Client: The site is a greasy stretch where a helix runs into a loop, with exposed backbone and basic residues at its edge. How can an antibody Fv cover the nonpolar side chains while satisfying the polar groups? The target is small ribosomal subunit protein bS18 from Alphaproteobacteria.

Target sequence: MMAAPRRPFFRRRKTCPFSGAGAPKIDYKDIKLLLRFVSERGKIVPSRITAVSAKKQRELARAIKRARFLSLLPYVLK

Starting Fv: VH: QVQLVQSGAEVKKPGSSVKVSCKTSGGTFDLYAINWVRQAPGQGPEWMGRVIFEVDVTNYAQKFQGRITITADKSTSTAYMELSSLTSEDTAIYYCARAEVRRGPWVLYYWGQGTLVTVSS VL: QSVLTQPPSASGTPGQRVTISCSGSSSNFGRLKINWYQHLPGTAPKLLMSSNSNRPSGVPARFSGSKSGTSASLAISGLRSEDEADYYCASYDRRRMVYVFGGGTKLTVL

Modelled complex:
């Protein structure tokens, strides 16, 4: 799955965007950040595209789940 | 205690727009949403949309999509609802209502006093 | 058609128990969290019950709520003349992405 409504910002990344100095924190309230990692159909973009590490992918999934539960982010766009 | 104070009543001509304000005070700095609900004479309440302060997320009922704009001014803690292309069917009392997202994103706990909007030719 | 259906009226005498129902017509109802609002003409709606059965602070204990299957209920025990009002159930319908209100129940206290 791809982040279709956003312009493609991943550009075949080679390293996890959440690792290293200055990396953004995964925060369920940071809706703009979370939207970069969901497709137009509402699925979480696969880590093979985003280069997100397995550990950070689980953190990202939890943040997205919480944002959806609080109705900050939709579950699935049509 | 949380209070919501709305702008005053308005009389509008068909085809024009109305902009109602809702200033919120009190309460915590946590995430909250200002919802807009109207009630026409002889009808039940009708949810129009909301804005979530701090994260600037808006949601509109499909019925109003294209005619409604809901905005938030964080510096004044004021939400605005603008409805365009008014017809007589838009005559109603317009309420703002606050939900505190972590306590229940759809629980409309606090309500403004209402703003009567009359649309007449 | 309304997603949430209520009887248009209900009545009782002071001291009695009255129940107002709110039902859904779809498989989605079981997932809904039902809120209840009291509306006295000329005033803003007031939250009476949240998340099916949670009574907000300041709401008298004689108000209670429940939900099962495709139906939710607001019960008012020890009915008083001041309870004469319109009552609305409401919930967020995630499928339609809209907050919906029931058609309302006008409660008359005889």
């Amino acid at each position: 799955m791809m982040a279709a409504p956003r312009r493609p910002f991943f550009r075949r990344r080679k390293t996890c965007p959440f690792s290293g100095a200055g990396a953004p924190k995964i925060d369920y309230k940071d809706i703009k950040l979370l939207l970069r990692f969901v497709s137009e159909r509402g699925k979480i973009v696969p880590s093979r595209i985003t280069a997100v590490s397995a550990k950070k992918q689980r953190e990202l999934a939890r943040a997205i789940k919480r944002a959806r539960f609080l109705s900050l982010l939709p579950y699935v766009l049509k | 205690q949380v209070q919501l104070v709305q702008s005053g009543a308005e009389v509008k001509k068909p085809g024009s727009s109305v902009k109602v304000s809702c200033k919120t005070s009190g309460g915590t700095f946590d995430l909250y949403a200002i919802n807009w609900v109207r009630q026409a004479p002889g009808q039940g309440p009708e949810w129009m949309g909301r804005v979530i302060f701090e994260v600037d997320v808006t949601n509109y009922a499909q019925k109003f999509q294209g005619r409604i704009t809901i905005t938030a001014d964080k510096s004044t803690s004021t939400a605005y609802m603008e409805l365009s292309s008014l017809t007589s069917e838009d005559t109603a009392i317009y309420y703002c209502a606050r939900a505190e997202v972590r306590r229940g994103p759809w629980v409309l706990y606090y309500w403004g006093q209402g703003t009567l909007v009359t649309v007449s030719s | 058609q309304s997603v949430l259906t209520q009887p248009p009226s209900a009545s009782g005498t002071p001291g009695q128990r009255v129940t107002i129902s709110c039902s859904g017509s779809s498989s989605n109802f079981g997932r809904l969290k039902i809120n209840w609002y009291q509306h006295l003409p000329g005033t803003a709606p007031k939250l009476l019950m949240s998340s099916n059965s949670n009574r907000p602070s300041g709401v008298p204990a004689r108000f209670s709520g429940s939900k099962s299957g495709t139906s939710a209920s607001l019960a008012i025990s020890g009915l008083r003349s001041e309870d004469e009002a319109d009552y609305y159930c409401a919930s967020y319908d995630r499928r339609r992405m809209v907050y919906v209100f029931g058609g309302g129940t006008k409660l008359t206290v005889l």

Consultant: Every structure and binding outcome here is computed, and none is measured. Numbering runs sequentially along each chain. Residues marked heavy or light are the antibody's, and the rest are the target's. Each variant is compared with the template, the best design so far.

Client: Heavy Leu31 rests on target Lys29, and heavy Arg50 hydrogen-bonds to the Ser71 backbone. What about heavy Leu31→Gln with heavy Arg50→Asp?

Consultant: Computed binding goes down sharply, and no reliable pose emerges. Aspartate cannot donate arginine's hydrogen bond, a plausible cost, though glutamine may share the blame.

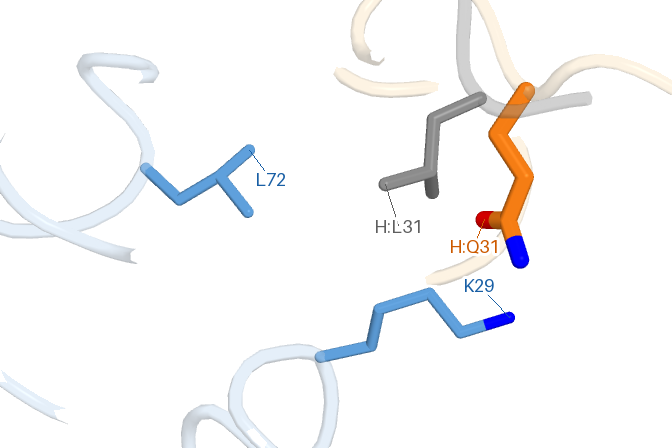
Heavy Leu31→Gln, laid onto the template's pose near Lys29 and Leu72, with the old side chain gray, the new one orange and target residues blue. In every panel, a dashed line is a polar contact in that particular model; only those that persist from model to model count as bonds in the text.

Client: And heavy Trp106→Thr with light Tyr99→Phe? The tryptophan touches and hydrogen-bonds to target Ser71, while the tyrosine has no steady contact.

Consultant: That scores below the template. Threonine only grazes Ser71, light Phe99 stays unengaged, and light Tyr92 now meets Ser71. Losing the tryptophan's bond and broad surface probably outweighs that gain.

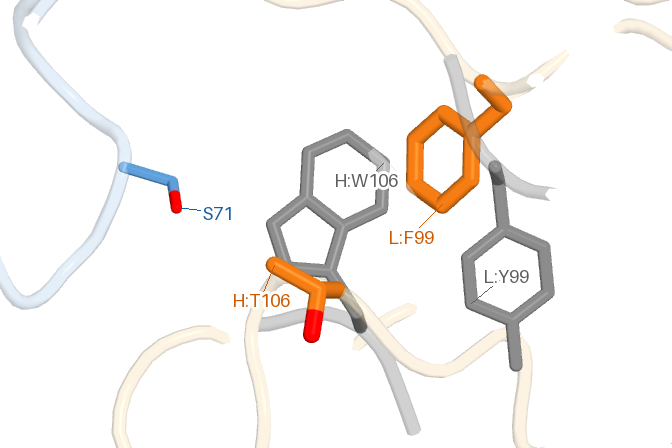
Heavy Trp106→Thr and light Tyr99→Phe, with target Ser71.

Client: What of heavy Leu31→Arg and heavy Arg102→Pro? The leucine touches target Lys29; the arginine hydrogen-bonds to Tyr28 but lies near positive Lys29 and Arg66.

Consultant: The pair is expected to hurt badly, and the pose becomes uncertain. It may just relocate the repulsion with Lys29, while proline gives up a hydrogen bond and constrains the loop.

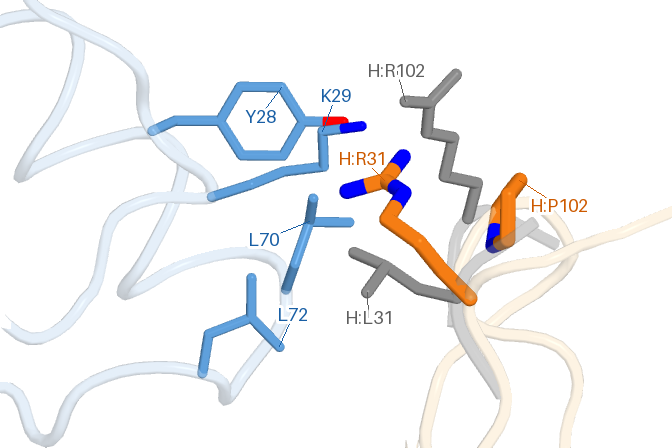
Heavy Leu31→Arg and heavy Arg102→Pro, laid onto the template's pose near target Tyr28, Lys29, Leu70 and Leu72.

Client: Take heavy Arg50→Leu and light Arg94→Leu. The first arginine bonds to the target's Ser71 backbone, and the second lies against Tyr75.

Consultant: The modelled interaction gets much weaker, with no dependable placement. Leucine's side chain cannot hydrogen-bond, so even this greasy site may need polar partners.

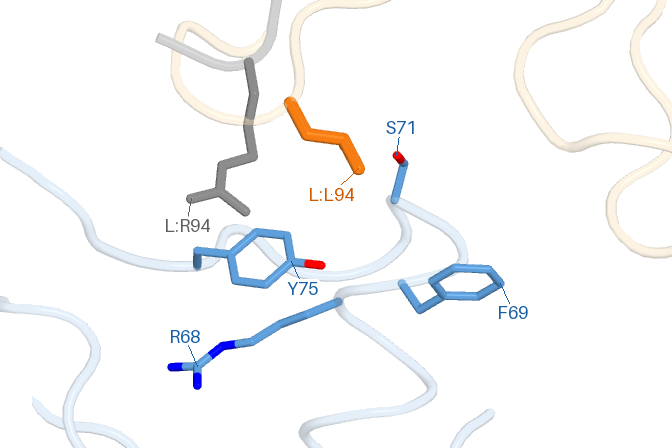
Light Arg94→Leu, laid onto the template's pose near target Arg68, Phe69, Ser71 and Tyr75.

Client: How about heavy Val101→His, heavy Trp106→Thr and light Arg95→Tyr? The valine touches target Leu72, the tryptophan holds Ser71, and the arginine has no steady partner.

Consultant: Computed binding goes up, and this becomes the template. Light Tyr95 lies across Tyr75, Val76 and Leu77, light Arg31 reaches Leu77, and light Arg94 pairs backbones with Tyr75. Heavy His101 has no steady contact, heavy Thr106 only brushes Ser71, and heavy Pro105 loses its packing there. The new ring covering nonpolar surface likely outweighs these losses, though its effect is not isolated.

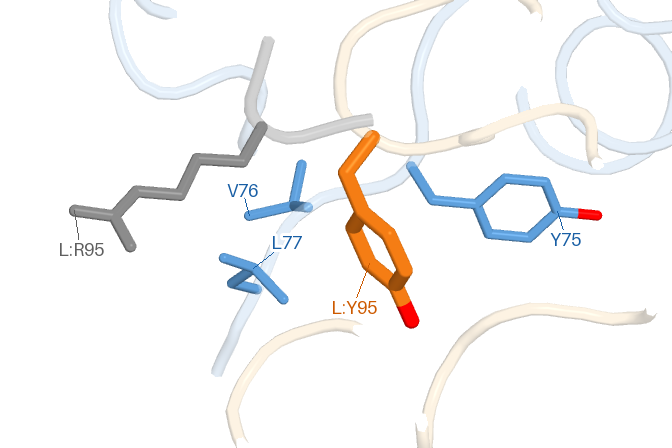
Light Arg95→Tyr by target Tyr75, Val76 and Leu77, with the old binder laid onto the new pose.

Client: Then heavy Ile52→Ser with light Tyr95→Ile? The isoleucine sits on target Leu72, and the tyrosine spans Tyr75 to Leu77.

Consultant: This scores far below the template and has no settled pose. Both edits shrink side chains on hydrophobic patches, probably loosening both chains' grip.

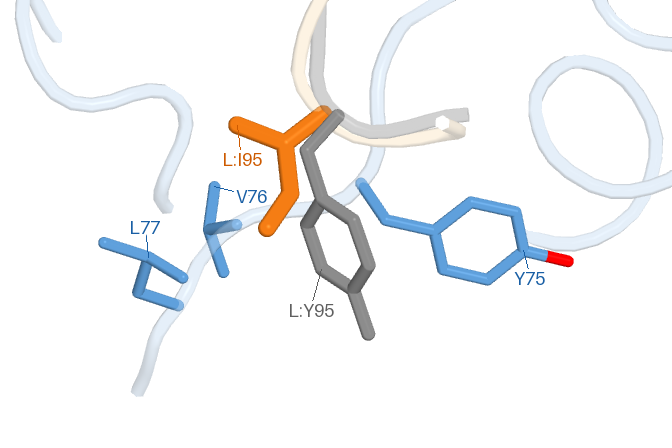
Light Tyr95→Ile, with target Tyr75, Val76 and Leu77.

Client: Suppose those positions take heavy Ile52→Val and light Tyr95→Asn, alongside heavy Pro105→Ile and light Met97→Ser. The proline touches target Phe69 and Leu70, and the methionine covers Leu72, Leu73 and Pro74.

Consultant: Computed binding drops steeply, leaving the placement unclear. Small polar asparagine and serine seem poor covers for the nonpolar loop, but any of the four edits could contribute.

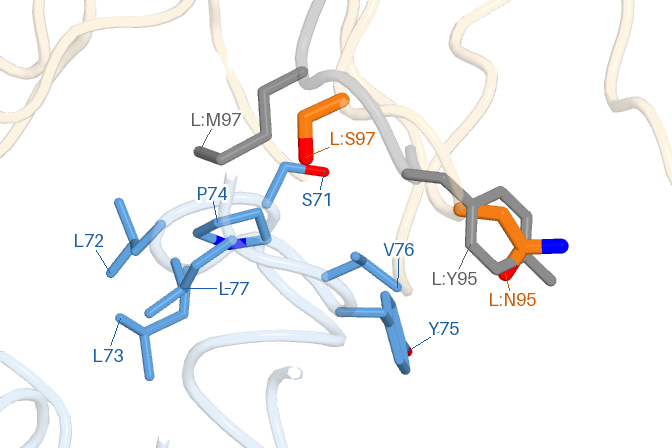
Light Tyr95→Asn and light Met97→Ser along target Ser71 to Leu77.

Client: What about heavy His101→Tyr with light Arg31→Gly, light Lys33→Tyr and light Met97→Phe? The arginine touches target Leu77 and the methionine Leu72 to Pro74; the others lack steady contacts.

Consultant: These are expected to hurt greatly. With no trustworthy pose, contacts cannot explain why, though a rigid ring may fit poorly where methionine can bend.

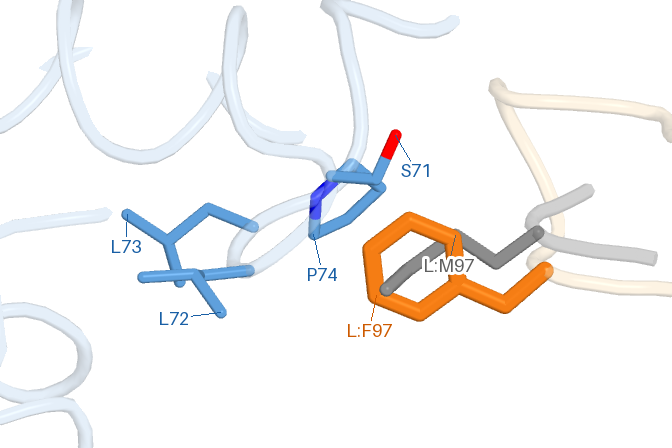
Light Met97→Phe, with target Ser71 to Pro74.

Client: And heavy Pro105→Tyr, light Arg94→Gln and light Tyr95→Leu? The proline meets target Phe69 and Leu70, the arginine holds Tyr75, and the tyrosine covers Tyr75 to Leu77.

Consultant: The modelled interaction gets far weaker, and its geometry is unresolved. Leucine keeps the hydrophobicity but loses the flat ring, so shape may matter, although the other edits cloud that reading.

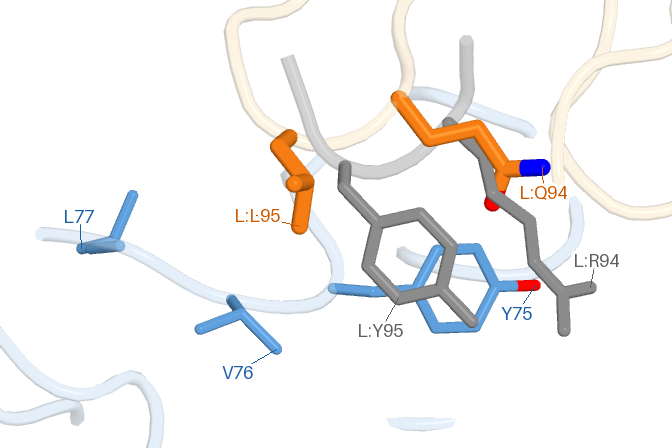
Light Tyr95→Leu and light Arg94→Gln, with target Tyr75, Val76 and Leu77.

Client: Consider heavy Leu31→Phe and light Arg94→Trp. The leucine now touches target Tyr28 and Lys29, and the arginine lies on Tyr75, their backbones bonded.

Consultant: The variant scores far below the template and docks differently. Heavy Phe31 meets Phe69 and Leu70, while light Trp94 covers Ser71 to Pro74. The bulky rings find greasy partners, apparently at the expense of a better arrangement.

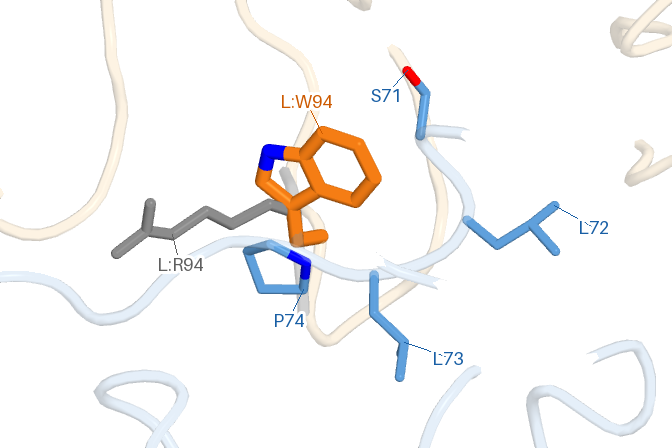
Light Arg94→Trp by target Ser71 to Pro74, with the old binder laid onto the new pose.

Client: What of heavy Ile52→Thr, heavy Val55→Ile, light Tyr92→Leu and light Tyr95→Phe? In order, the old residues touch target Leu72, Lys29, Ser71, and Tyr75 to Leu77.

Consultant: Computed binding goes down a long way, without a credible pose. Possible costs include a polar group beside Leu72, a lost ring beside Ser71 and the missing hydroxyl at light 95.

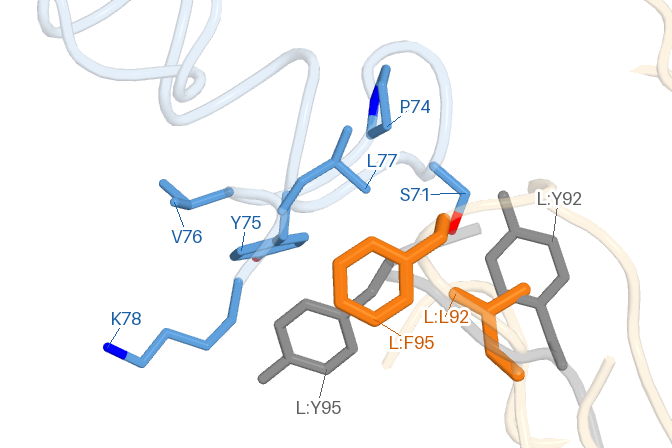
Light Tyr95→Phe and light Tyr92→Leu, with target Ser71 and Pro74 to Lys78.

Client: How about heavy Ile52→Val and light Tyr92→Phe, at those contacts with target Leu72 and Ser71?

Consultant: The modelled interaction gets stronger, and both edits enter the template. Both contacts persist, and light Arg94 adds a hydrogen bond to Tyr75, while light Arg31 leaves Leu77. Trimming these side chains without adding polarity may let the loops settle better.

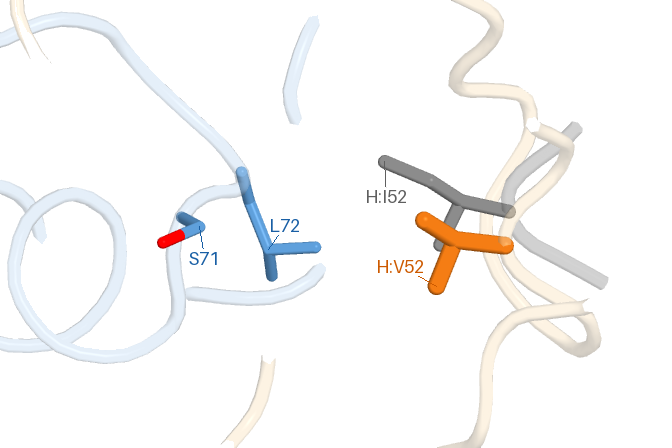
Heavy Ile52→Val, with target Ser71 and Leu72.

Client: What happens with heavy Ala33→Ser, heavy Arg103→Gly, heavy Val107→Thr and heavy Leu108→Pro? None of the old residues steadily touches the target.

Consultant: Together they are expected to help, and all carry forward. Heavy Gly103 skims Phe69 and Leu70, and heavy Glu54 gains contact with Lys29, while heavy His101 and heavy Pro105 stop packing against Leu70. These contacts hardly explain the gain. A reshaped heavy CDR3 loop or less positive charge facing a basic target might.

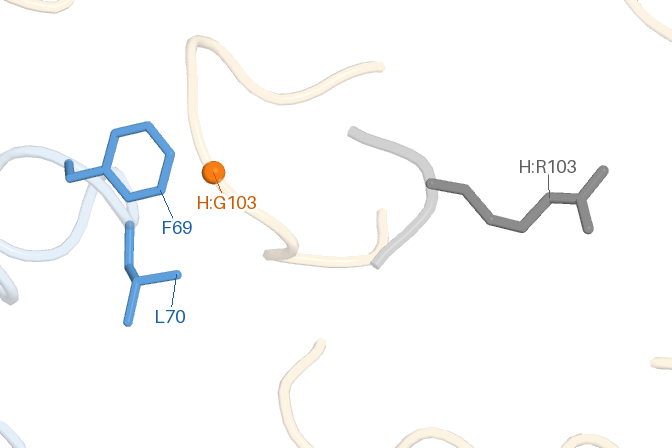
Heavy Arg103→Gly by target Phe69 and Leu70, with the old binder laid onto the new pose.

Client: And heavy Val57→Leu with light Met97→Val? The valine touches target Ile31, and the methionine Leu72 to Pro74.

Consultant: Computed binding is about unchanged, so the template stays. Heavy Leu57 meets Leu72 instead, and light Val97 keeps only Pro74. One chain may supply the coverage that the other gives up.

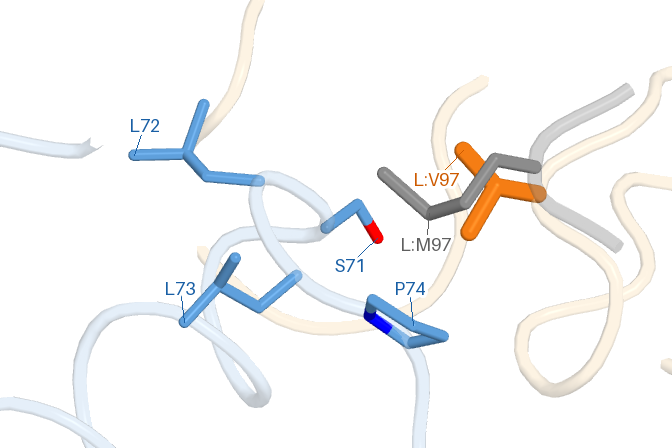
Light Met97→Val, with target Ser71 to Pro74.

Client: Take heavy Arg50→Lys, heavy Gly104→Asp, light Phe92→Leu and light Tyr95→Asp. The first three engage target Ser71, the glycine also pairs backbones with Phe69, and the tyrosine covers Tyr75 to Leu77.

Consultant: That scores far below the template, with no convincing pose. Aspartate is probably costly against the hydrophobic patch, and replacing glycine may strain a backbone that approaches the target closely.

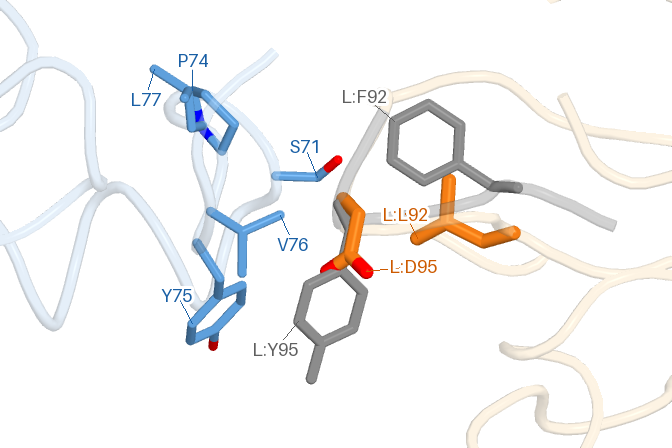
Light Tyr95→Asp and light Phe92→Leu, with target Ser71 and Pro74 to Leu77.

Client: What about heavy Leu31→Phe, heavy Arg50→Gln, heavy Pro105→Gln and light Arg94→Asp? The leucine now touches target Leu70, heavy Arg50 bonds to Ser71, and the proline grazes it. Light Arg94 bonds to Tyr75 and the Arg68 and Phe69 backbones.

Consultant: The modelled interaction gets much weaker. Heavy Phe31 reaches Tyr28, Leu70 and Leu72, but neither glutamine finds a steady partner. Light Asp94 keeps only its packing and backbone bond with Tyr75, and light Tyr95 loses Tyr75 and Val76. Extra packing seemingly cannot replace the arginines' hydrogen bonds.

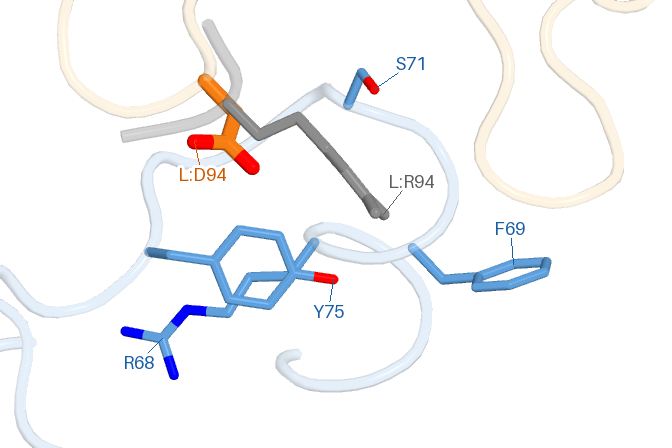
Light Arg94→Asp, with target Arg68, Phe69, Ser71 and Tyr75.

Client: And heavy Val52→Ala with heavy Gly103→Tyr? The valine rests on target Leu72, and the glycine skims Phe69 and Leu70.

Consultant: Computed binding goes down. Alanine scarcely reaches Leu72, tyrosine finds no steady contact, and light Arg94 loses its bond to Phe69. Heavy Val55 picks up Leu72 and heavy Pro105 regains Leu70. Alanine may be too short, or the loop may need glycine's flexibility.

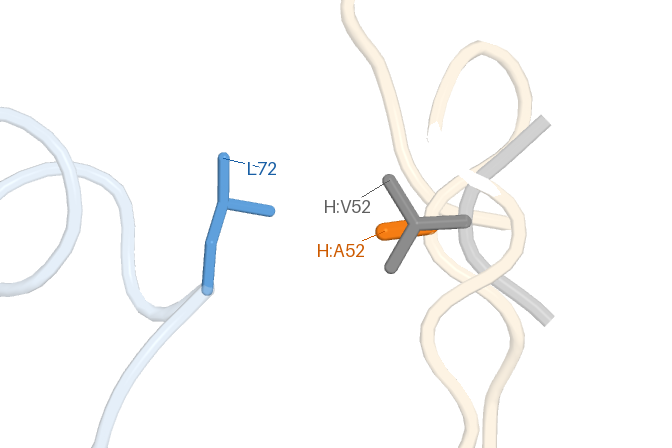
Heavy Val52→Ala, with target Leu72.

Client: Which design is best overall?

Consultant: The one carrying heavy Ala33→Ser, Ile52→Val, Val101→His, Arg103→Gly, Trp106→Thr, Val107→Thr and Leu108→Pro, with light Tyr92→Phe and Arg95→Tyr. It scores far above the start, and its interface is predicted with moderate confidence.

Final Fv: VH: QVQLVQSGAEVKKPGSSVKVSCKTSGGTFDLYSINWVRQAPGQGPEWMGRVVFEVDVTNYAQKFQGRITITADKSTSTAYMELSSLTSEDTAIYYCARAEHRGGPTTPYYWGQGTLVTVSS VL: QSVLTQPPSASGTPGQRVTISCSGSSSNFGRLKINWYQHLPGTAPKLLMSSNSNRPSGVPARFSGSKSGTSASLAISGLRSEDEADYYCASFDRYRMVYVFGGGTKLTVL

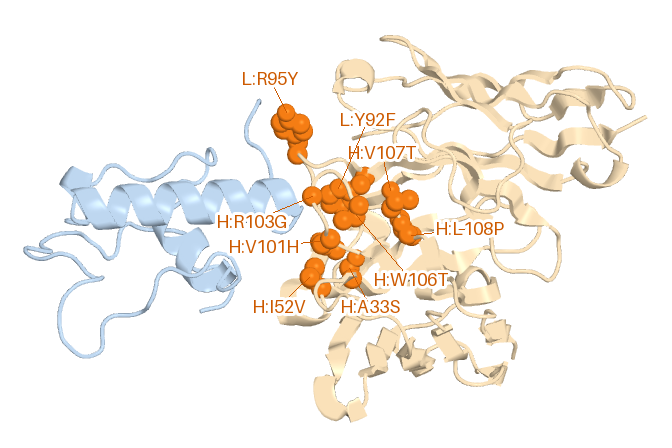
The whole final complex, with the target pale blue, the binder pale orange and side chains that differ from the start as orange spheres.

Client: So what does this target want from a binder?

Consultant: The predictions favor fitted nonpolar cover along the target's loop: light Tyr95 over Tyr75 to Leu77, light Met97 over Leu72 to Pro74, light Phe92 against Ser71, and a compact branched side chain, heavy Val52, on Leu72. Heavy Leu31 covers Leu70 and heavy Val57 covers target Ile31, though heavy 57 and light 97 tolerate a paired aliphatic swap.

They also favor hydrogen bonds to the exposed backbone, from heavy Arg50 to Ser71, light Arg94 to Arg68, Phe69 and Tyr75, heavy His101 to Leu70, and heavy Gly104 to Phe69. At the edge, heavy Glu54 forms a salt bridge with Lys29, which heavy Val55 also touches.

They argue against replacing heavy Arg50, light Arg94 or light Tyr95, making heavy 52 tiny or polar, or making heavy 31 polar or aromatic. Every such variant has lower computed binding, but the edits always come in groups, so each position's preference remains an inference.